Researcher: The target is a PAS domain S-box-containing protein from Paenibacillus.

Target sequence: MAVRRETIGQVGMNLVWKQEWRPQGENIRASRTNGLPDSRLAAYMDYHPDAIVLLNREGIMLRVNRTFETMFGYTRAEVENKLAYECPVIPPSELPGVAERHARALNGEVVAGVETVRIAKDGRRIDVVVTVRPLVRGDDGVDIWISEFRDVTWQRH

Starting nanobody, numbered sequentially: QVQLVESGGGLVQAGGSLRLSCAASERPSRILYMGWFRQAPGKEREFVAAIVWSNGRTDYADSVKGRFTISRDNNKNTISLQMNSLKPEDTAVYYCAALHLESSGGSSEIILHWGQGTQVTVSS

Folding the sequences together gives this model.
């Protein structure tokens, strides 16, 4: 009986990493009672006081938490699998800074404590402190990074 | 390599008008955003105007609203900035910026480009 070994270099890069990243919990409902993965991991994400976004190398928002939804007023369904740079949460004035921080995180750097602004769905300006950090590394560097947003609007008047 | 080329700067009297243009020297894979920033001597670079490519959404700094208009040419990767009712405070080097996706070797990356800048001088 022959044992097949998979080498990383022989699998199509776009197909492999996109398939591996699609969260099994979101697409595999039959693997869990009630159709959801480990509730402890989901609770950590959803009860975190900061808004959290997971992004791939292209800047696609792979996952947002509940705090993101309540802070910015967009549902997961409205923003997941879309480009962050086209998301109305980011004012166009802030896009170059977002891109620069993402490039630094892609190179493995943690970029913490950056004060900036976001726009909620209802038009409110929200002052945030953002931290961007690598999360998952692949063979060619960082594959997934995380952006965390702390609302500081009341602290800034 | 993609390069951004600004044109249309110059010297103008207060109350006058100028039109800036910015064009890519090559076609990147996909433009997400183009915009204008400016920097006066001794000051930090500041936002002027921008357009999001996918939906045409524009934004302006408060200091230029009602006086400046950004537009894009749908057939080219170019933008223009019509600057009316110019004030001495608008004197600066104006920079074009573009954010785009480039695909290479089976991956895509977000790239931010800046132009070399064009001088705008508004005399009183």
């Amino acid at each position: 009986m022959a044992v097949r070994r998979e080498t990383i270099g022989q699998v199509g890069m776009n197909l492999v990493w996109k398939q591996e990243w699609r969260p099994q919990g979101e697409n595999i409902r039959a693997s869990r009672t009630n159709g959801l993965p480990d509730s402890r991991l989901a609770a950590y994400m959803d009860y975190h006081p900061d808004a959290i976004v997971l992004l791939n190398r292209e800047g696609i928002m792979l996952r947002v938490n509940r705090t993101f939804e309540t802070m910015f007023g967009y549902t997961r369904a409205e923003v997941e699998n879309k480009l962050a740079y086209e998301c109305p949460v980011i004012p166009p004035s802030e896009l170059p800074g977002v891109a620069e921080r993402h490039a630094r995180a892609l190179n493995g750097e943690v970029v913490a404590g950056v004060e900036t602004v976001r726009i909620a769905k209802d038009g409110r300006r929200i002052d945030v402190v953002v931290t961007v950090r690598p999360l998952v590394r692949g063979d060619d560097g960082v594959d997934i990074w995380i952006s965390e947003f702390r609302d500081v609007t009341w602290q800034r008047h | 390599q993609v390069q951004l080329v600004e044109s249309g700067g110059g010297l103008v009297q207060a109350g006058g008008s100028l039109r800036l243009s910015c064009a890519a020297s090559e076609r990147p894979s996909r433009i997400l955003y183009m915009g204008w920033f400016r920097q006066a001597p001794g000051k930090e670079r500041e936002f002027v105007a921008a357009i999001v490519w996918s939906n045409g959404r524009t934004d302006y700094a408060d200091s230029v609203k009602g006086r400046f208009t950004i537009s894009r040419d749908n057939n080219k990767n170019t933008i223009s900035l019509q600057m009316n009712s110019l004030k001495p405070e608008d004197t600066a080097v104006y920079y074009c910026a573009a954010l785009h996706l480039e695909s290479s070797g089976g991956s895509s990356e977000i790239i931010l480009h800046w132009g070399q800048g064009t001088q705008v001088t508004v005399s009183s």

Modeller: All structures and binding effects discussed here are model predictions, not experimental findings.

Researcher: What does Y33P+R57I, in the binder's CDR1 and CDR2, do?

Modeller: Predicted affinity decreases. Binder Tyr33 originally hydrogen-bonds to the backbone of target Pro92 and rests against Pro92, Leu95 and Pro96, while binder Arg57 meets target Pro88. The variant has no reliable placement. Proline cannot supply that hydrogen bond, but either substitution could be responsible.

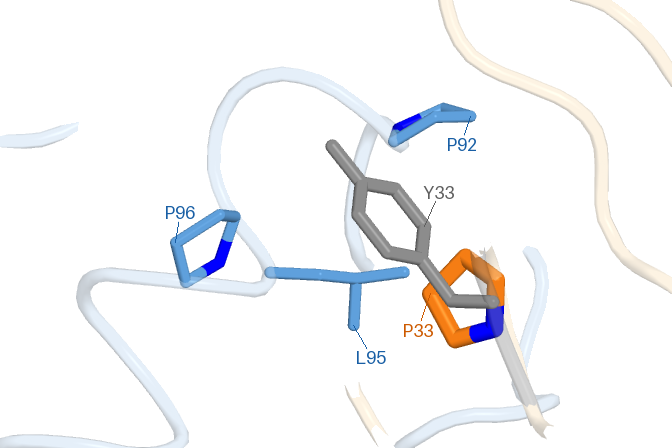
Y33P overlaid on the earlier pose, with the old side chain gray, the new one orange, and target Pro92, Leu95 and Pro96 blue. Each close-up shows one of several predicted models, with close polar atoms joined by dashes; only those that persist from model to model count as bonds in the text.

Researcher: And Y33V+G106L?

Modeller: The predicted effect is negative, and the binding mode is uncertain. Gly106, in CDR3, has no steady target contact to lose. Valine lacks the reach and hydroxyl of Tyr33, a plausible cause, though the added leucine may also matter.

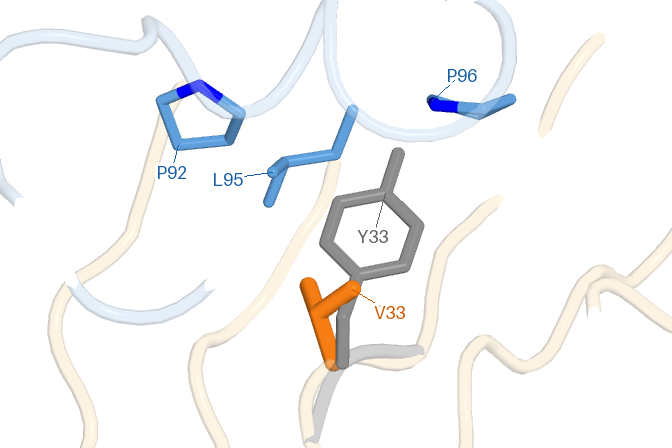
Y33V overlaid on the earlier pose beside target Pro92, Leu95 and Pro96.

Researcher: What about Y33I+R57I?

Modeller: Predicted affinity falls sharply, with no dependable pose. Only binder position 33 differs from the first variant, so isoleucine appears even less suitable than proline there. Hydrophobicity alone seems a poor replacement for tyrosine.

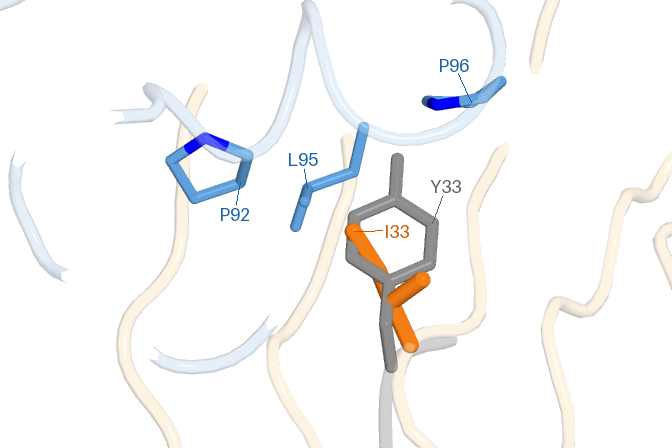
Y33I with target Pro92, Leu95 and Pro96.

Researcher: How does G106S fare alone?

Modeller: Predicted affinity is essentially unchanged, so the starting sequence remains the working design. Serine, like glycine, makes no steady target contact. Elsewhere, binder Ser54 gains a hydrogen bond to target Glu86 while binder Arg57 leaves target Pro88, changes that may offset each other.

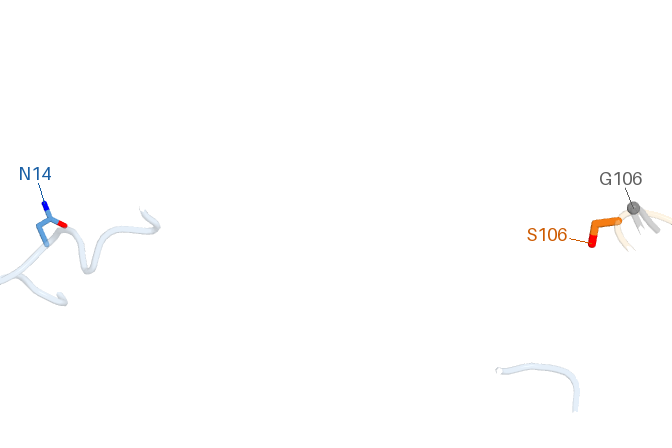
G106S with target Asn14.

Researcher: What happens with Y33S+D59Y?

Modeller: The pair is predicted to destabilize the complex greatly. Tyr33 and CDR2's Asp59 both lie against target Pro92 in the working design. Shrinking one and enlarging the other may spoil that fit, although the variant's placement is unresolved.

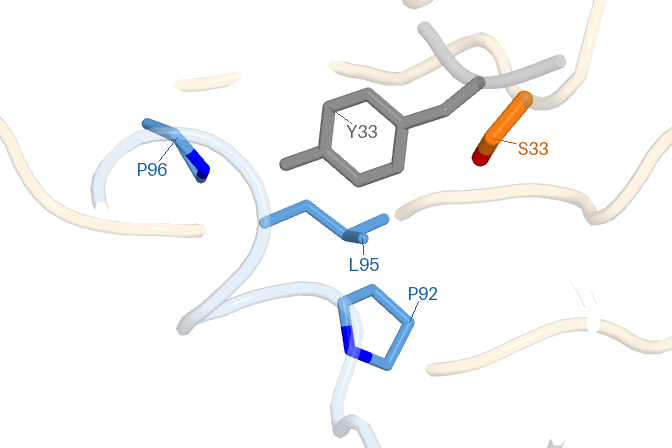
Y33S with target Pro92, Leu95 and Pro96.

Researcher: And D59V by itself?

Modeller: Predicted affinity falls. Valine might seem a natural partner for target Pro92, which binder Asp59 touches, yet no convincing pose emerges. Aspartate's charge or shape may matter in a way the contacts do not reveal.

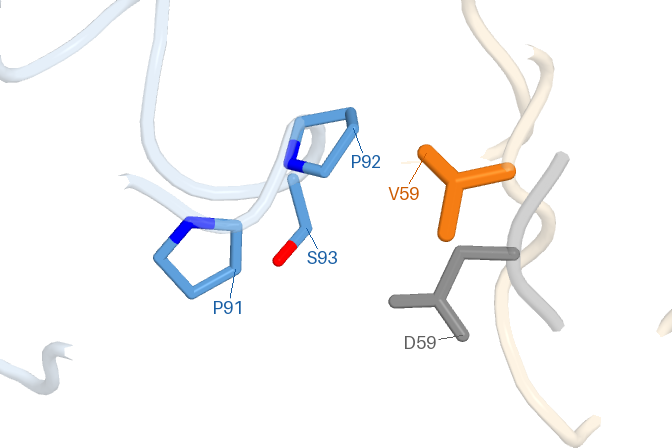
D59V with target Pro91, Pro92 and Ser93.

Researcher: What does Y33K+L99I do?

Modeller: The predicted effect is strongly negative, with no trustworthy pose. Lysine puts a flexible, charged chain where Tyr33 meets a nonpolar patch. Leu99, in CDR3, originally contacts target Tyr85 and Ala99, and this variant alone cannot separate the two substitutions.

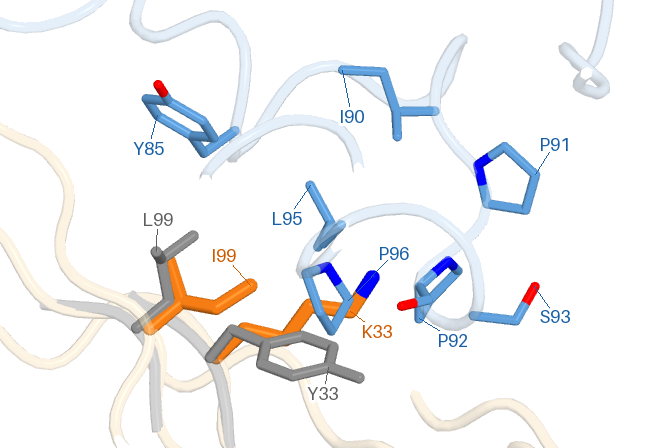
Y33K+L99I overlaid on the earlier pose near target Tyr85, Pro92, Leu95 and Pro96.

Researcher: And L99I by itself?

Modeller: Predicted affinity increases greatly, and this becomes the working design. Ile99 keeps target Tyr85 and Ala99 and adds Leu95, so branching nearer the backbone seems to fit this helical surface better. The pose shifts: binder Val52 touches target Glu86, Ser54 hydrogen-bonds to that glutamate, and Leu101 meets target Glu58, while binder Arg57 leaves target Pro88. This also points to Y33K as the cause of the previous loss.

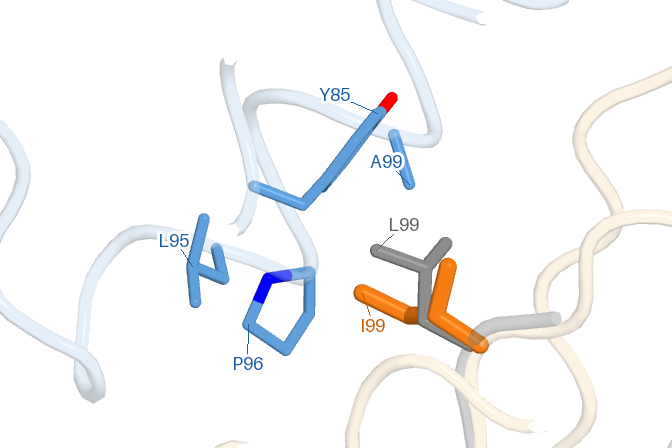
L99I with target Tyr85, Leu95, Pro96 and Ala99, the old binder overlaid on the new pose.

Researcher: What about L112H, further along CDR3?

Modeller: It is predicted to destabilize the complex. Histidine retains leucine's contact with target Pro96, but the binder moves. Its Ala50 and Val52 reach target Pro92, and its Arg57 hydrogen-bonds to the backbone of target Cys87. Those gains apparently cannot repay the loss of Tyr33's hydrogen bond, binder Leu32's contact with target Leu83, and Val52's with target Glu86.

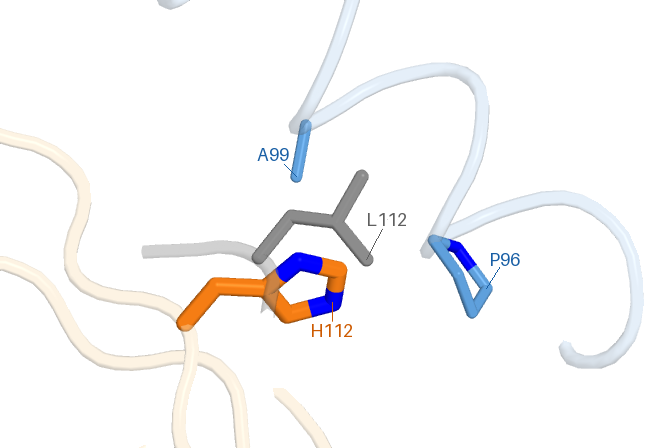
L112H with target Pro96 and Ala99.

Researcher: How does S108A, in the same loop, compare?

Modeller: The predicted effect is neutral, and Ser108 stays. Both residues hydrogen-bond to target Arg57 through the binder's backbone, which probably explains why the hydroxyl is dispensable.

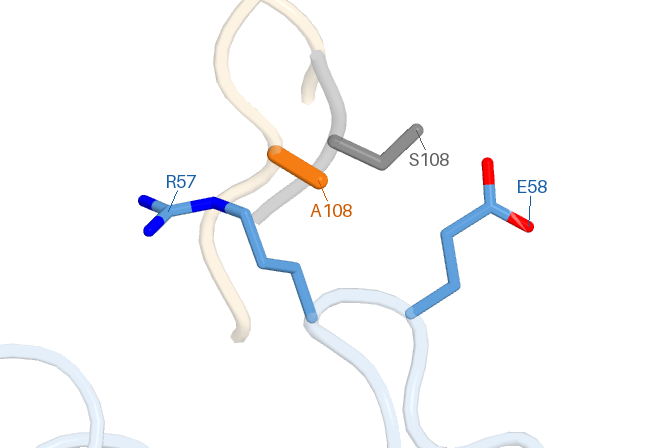
S108A with target Arg57 and Glu58.

Researcher: And Y33H+I110R?

Modeller: Predicted affinity decreases steeply, and the binder cannot be placed with confidence. Ile110, in CDR3, sits against target Glu58, Tyr85 and Ala99. Arginine could in principle pair with the glutamate but may suit the other two poorly, while histidine lacks Tyr33's reach. Either could contribute.

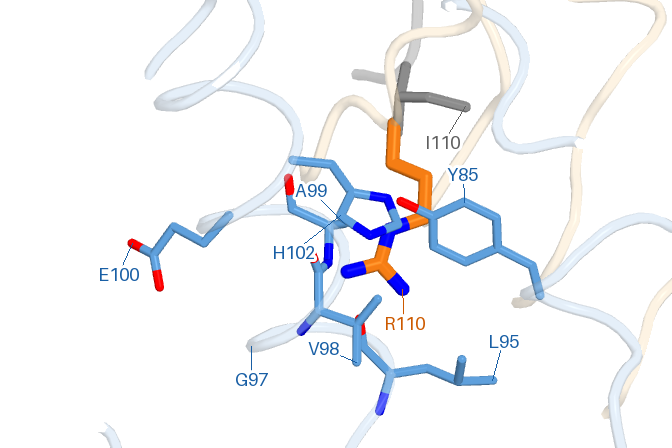
I110R overlaid on the earlier pose near target Tyr85, Ala99, Glu100 and His102.

Researcher: What does I110F do?

Modeller: Predicted affinity falls. Phenylalanine keeps target Glu58 and Tyr85, loses Ala99, and adds the target's Arg57, Gly59, His102, Leu106 and Trp145. This wider contact does not explain the decline, though the ring may be too bulky to sit comfortably.

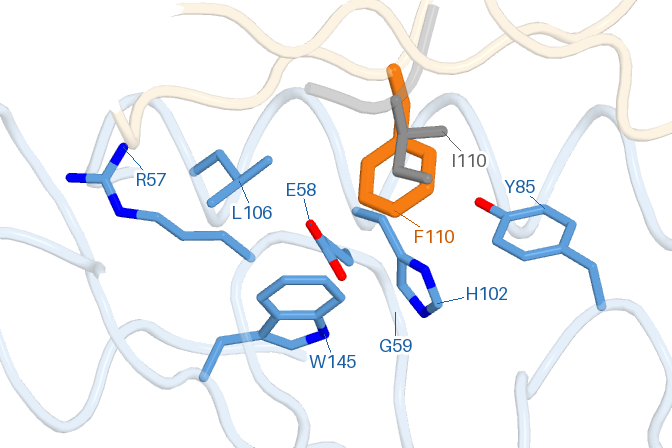
I110F with target Arg57, Glu58, Tyr85, His102, Leu106 and Trp145.

Researcher: What about L32W+D59I?

Modeller: A large decrease in affinity is predicted, without a reliable pose. Leu32, in CDR1, nestles against target Leu83 and Tyr85, where tryptophan may be too large. D59I also puts a branched hydrophobe beside target Pro92, as the unfavorable D59V does, so both are suspect.

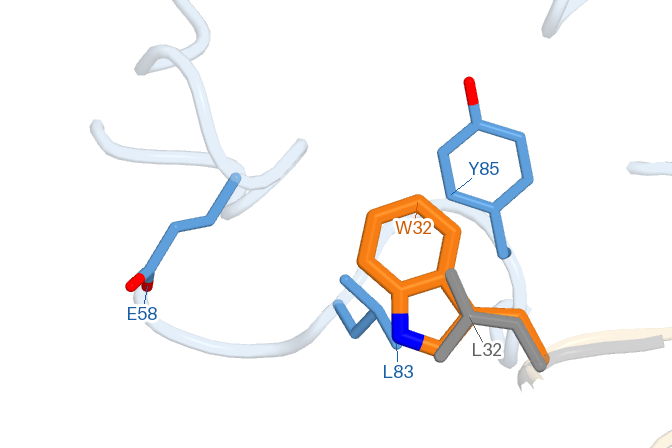
L32W overlaid on the earlier pose beside target Glu58, Leu83 and Tyr85.

Researcher: How does L112K fare?

Modeller: The predicted effect is negative. Lysine only grazes target Pro96, which leucine rests against, and the pose shifts. The contacts gained elsewhere with L112H reappear, but binder Tyr33 loses both its hydrogen bond and its packing with target Pro92, and Val52 leaves target Glu86. Both variants suggest that nonpolar Leu112 helps hold an orientation that suits Tyr33.

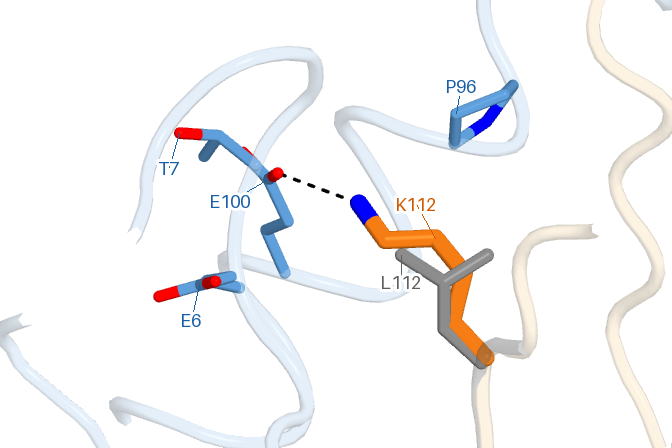
L112K with target Pro96 and Glu100, the old binder overlaid on the new pose.

Researcher: And I99V?

Modeller: Predicted affinity decreases, so Ile99 stays. Valine keeps target Tyr85 and Ala99 but misses Leu95. As the pose shifts, binder Leu32 loses target Leu83 and Ile110 loses target Glu58. Branching near the backbone seems insufficient without isoleucine's extra carbon.

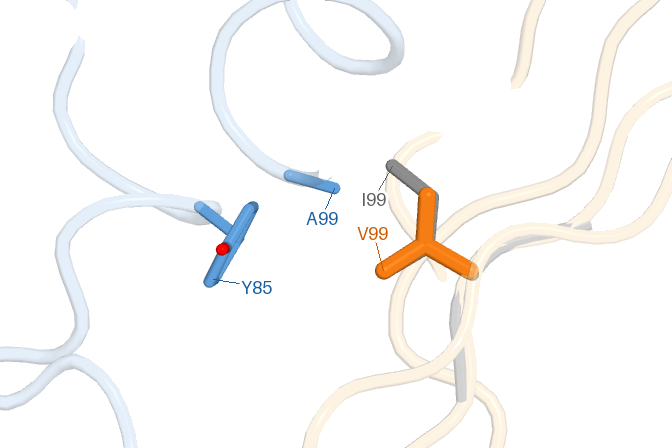
I99V with target Tyr85 and Ala99, the old binder overlaid on the new pose.

Researcher: What happens with R57F+I110P?

Modeller: Predicted affinity rises, and both substitutions join the working design. Binder Arg57 only brushes the target between Glu86 and Pro92, whereas Phe57 settles against Pro92, a commonly favorable pairing of rings. Pro110 keeps target Glu58 and Tyr85, trades Ala99 for His102, and may stiffen CDR3. Binder Leu112 also gains target Glu100, while Ser108 loses its backbone hydrogen bond to target Arg57. Neither substitution can be credited alone.

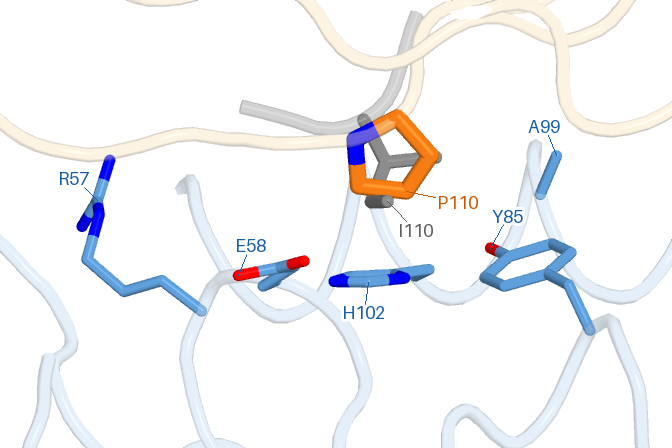
I110P with target Arg57, Glu58, Tyr85, Ala99 and His102.

Researcher: What about Y33D+E109N?

Modeller: This variant is predicted to destabilize the complex severely, and its pose is uncertain. Glu109, in CDR3, forms a salt bridge with target Arg57 and touches target Leu106. Asparagine removes the charge for that bridge, while aspartate replaces Tyr33's ring with a charge beside nonpolar residues. Both could be costly.

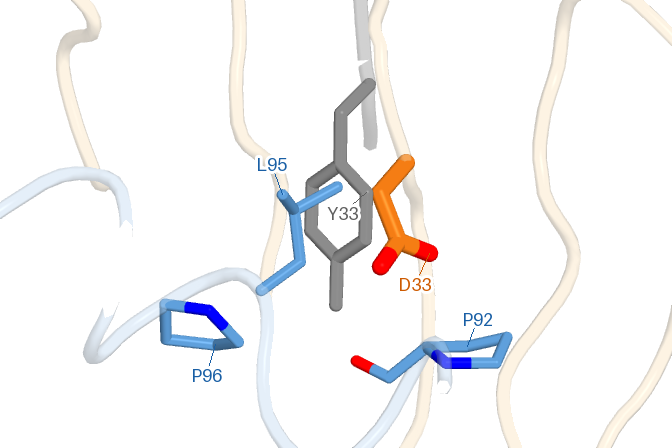
Y33D with target Pro92, Leu95 and Pro96.

Researcher: And A50P, in CDR2?

Modeller: Predicted affinity falls. Proline presses against target Pro92, which alanine only skims, but binder Tyr33 and framework Phe47 lose their contacts with that residue, including Tyr33's hydrogen bond. The larger side chain appears to displace more useful partners.

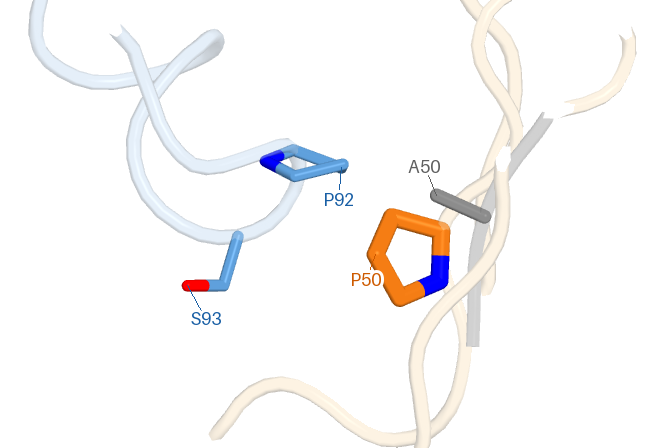
A50P with target Pro92 and Ser93.

Researcher: Which design is best overall?

Modeller: The one carrying R57F+L99I+I110P. Its predicted affinity is far above that of the starting nanobody, and its interface is modelled with confidence.

Final sequence: QVQLVESGGGLVQAGGSLRLSCAASERPSRILYMGWFRQAPGKEREFVAAIVWSNGFTDYADSVKGRFTISRDNNKNTISLQMNSLKPEDTAVYYCAAIHLESSGGSSEPILHWGQGTQVTVSS

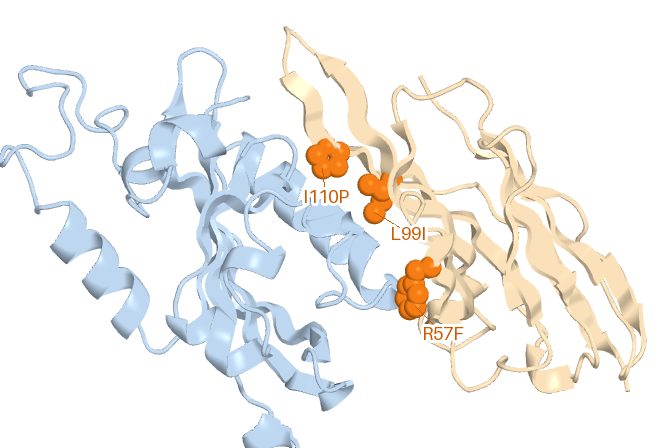
The final complex, with the target pale blue, the binder pale orange, and the side chains changed by R57F+L99I+I110P as orange spheres.

Researcher: What does this target want from a binder?

Modeller: The predictions favor closely fitted, largely nonpolar contact around target Pro92, Leu95 and Pro96. On the binder, that means tyrosine at 33, offering both a ring and a hydrogen bond, and leucine at 112. Framework Phe37 and Phe47 support them, along with Val52, Phe57 and Asp59 in CDR2, while position 50 is better left as alanine than proline.

Around target Tyr85, they favor binder Leu32 and especially Ile99, the clearest single gain, which also reaches target Leu95. Pro110 fits here too, though its support comes only in combination with Phe57. Two modelled salt bridges complete the interface, joining binder Arg30 to target Glu86 and binder Glu109 to target Arg57. Binder positions 106 and 108 tolerate the small changes tried.

The predictions argue against replacing Tyr33, since every variant lacking it fares worse, although each carries a second substitution. They also disfavor histidine or lysine at 112, valine at 59 or 99, and phenylalanine at 110. Extra contact is no guarantee of higher predicted affinity, particularly when it costs Tyr33 its hold on target Pro92.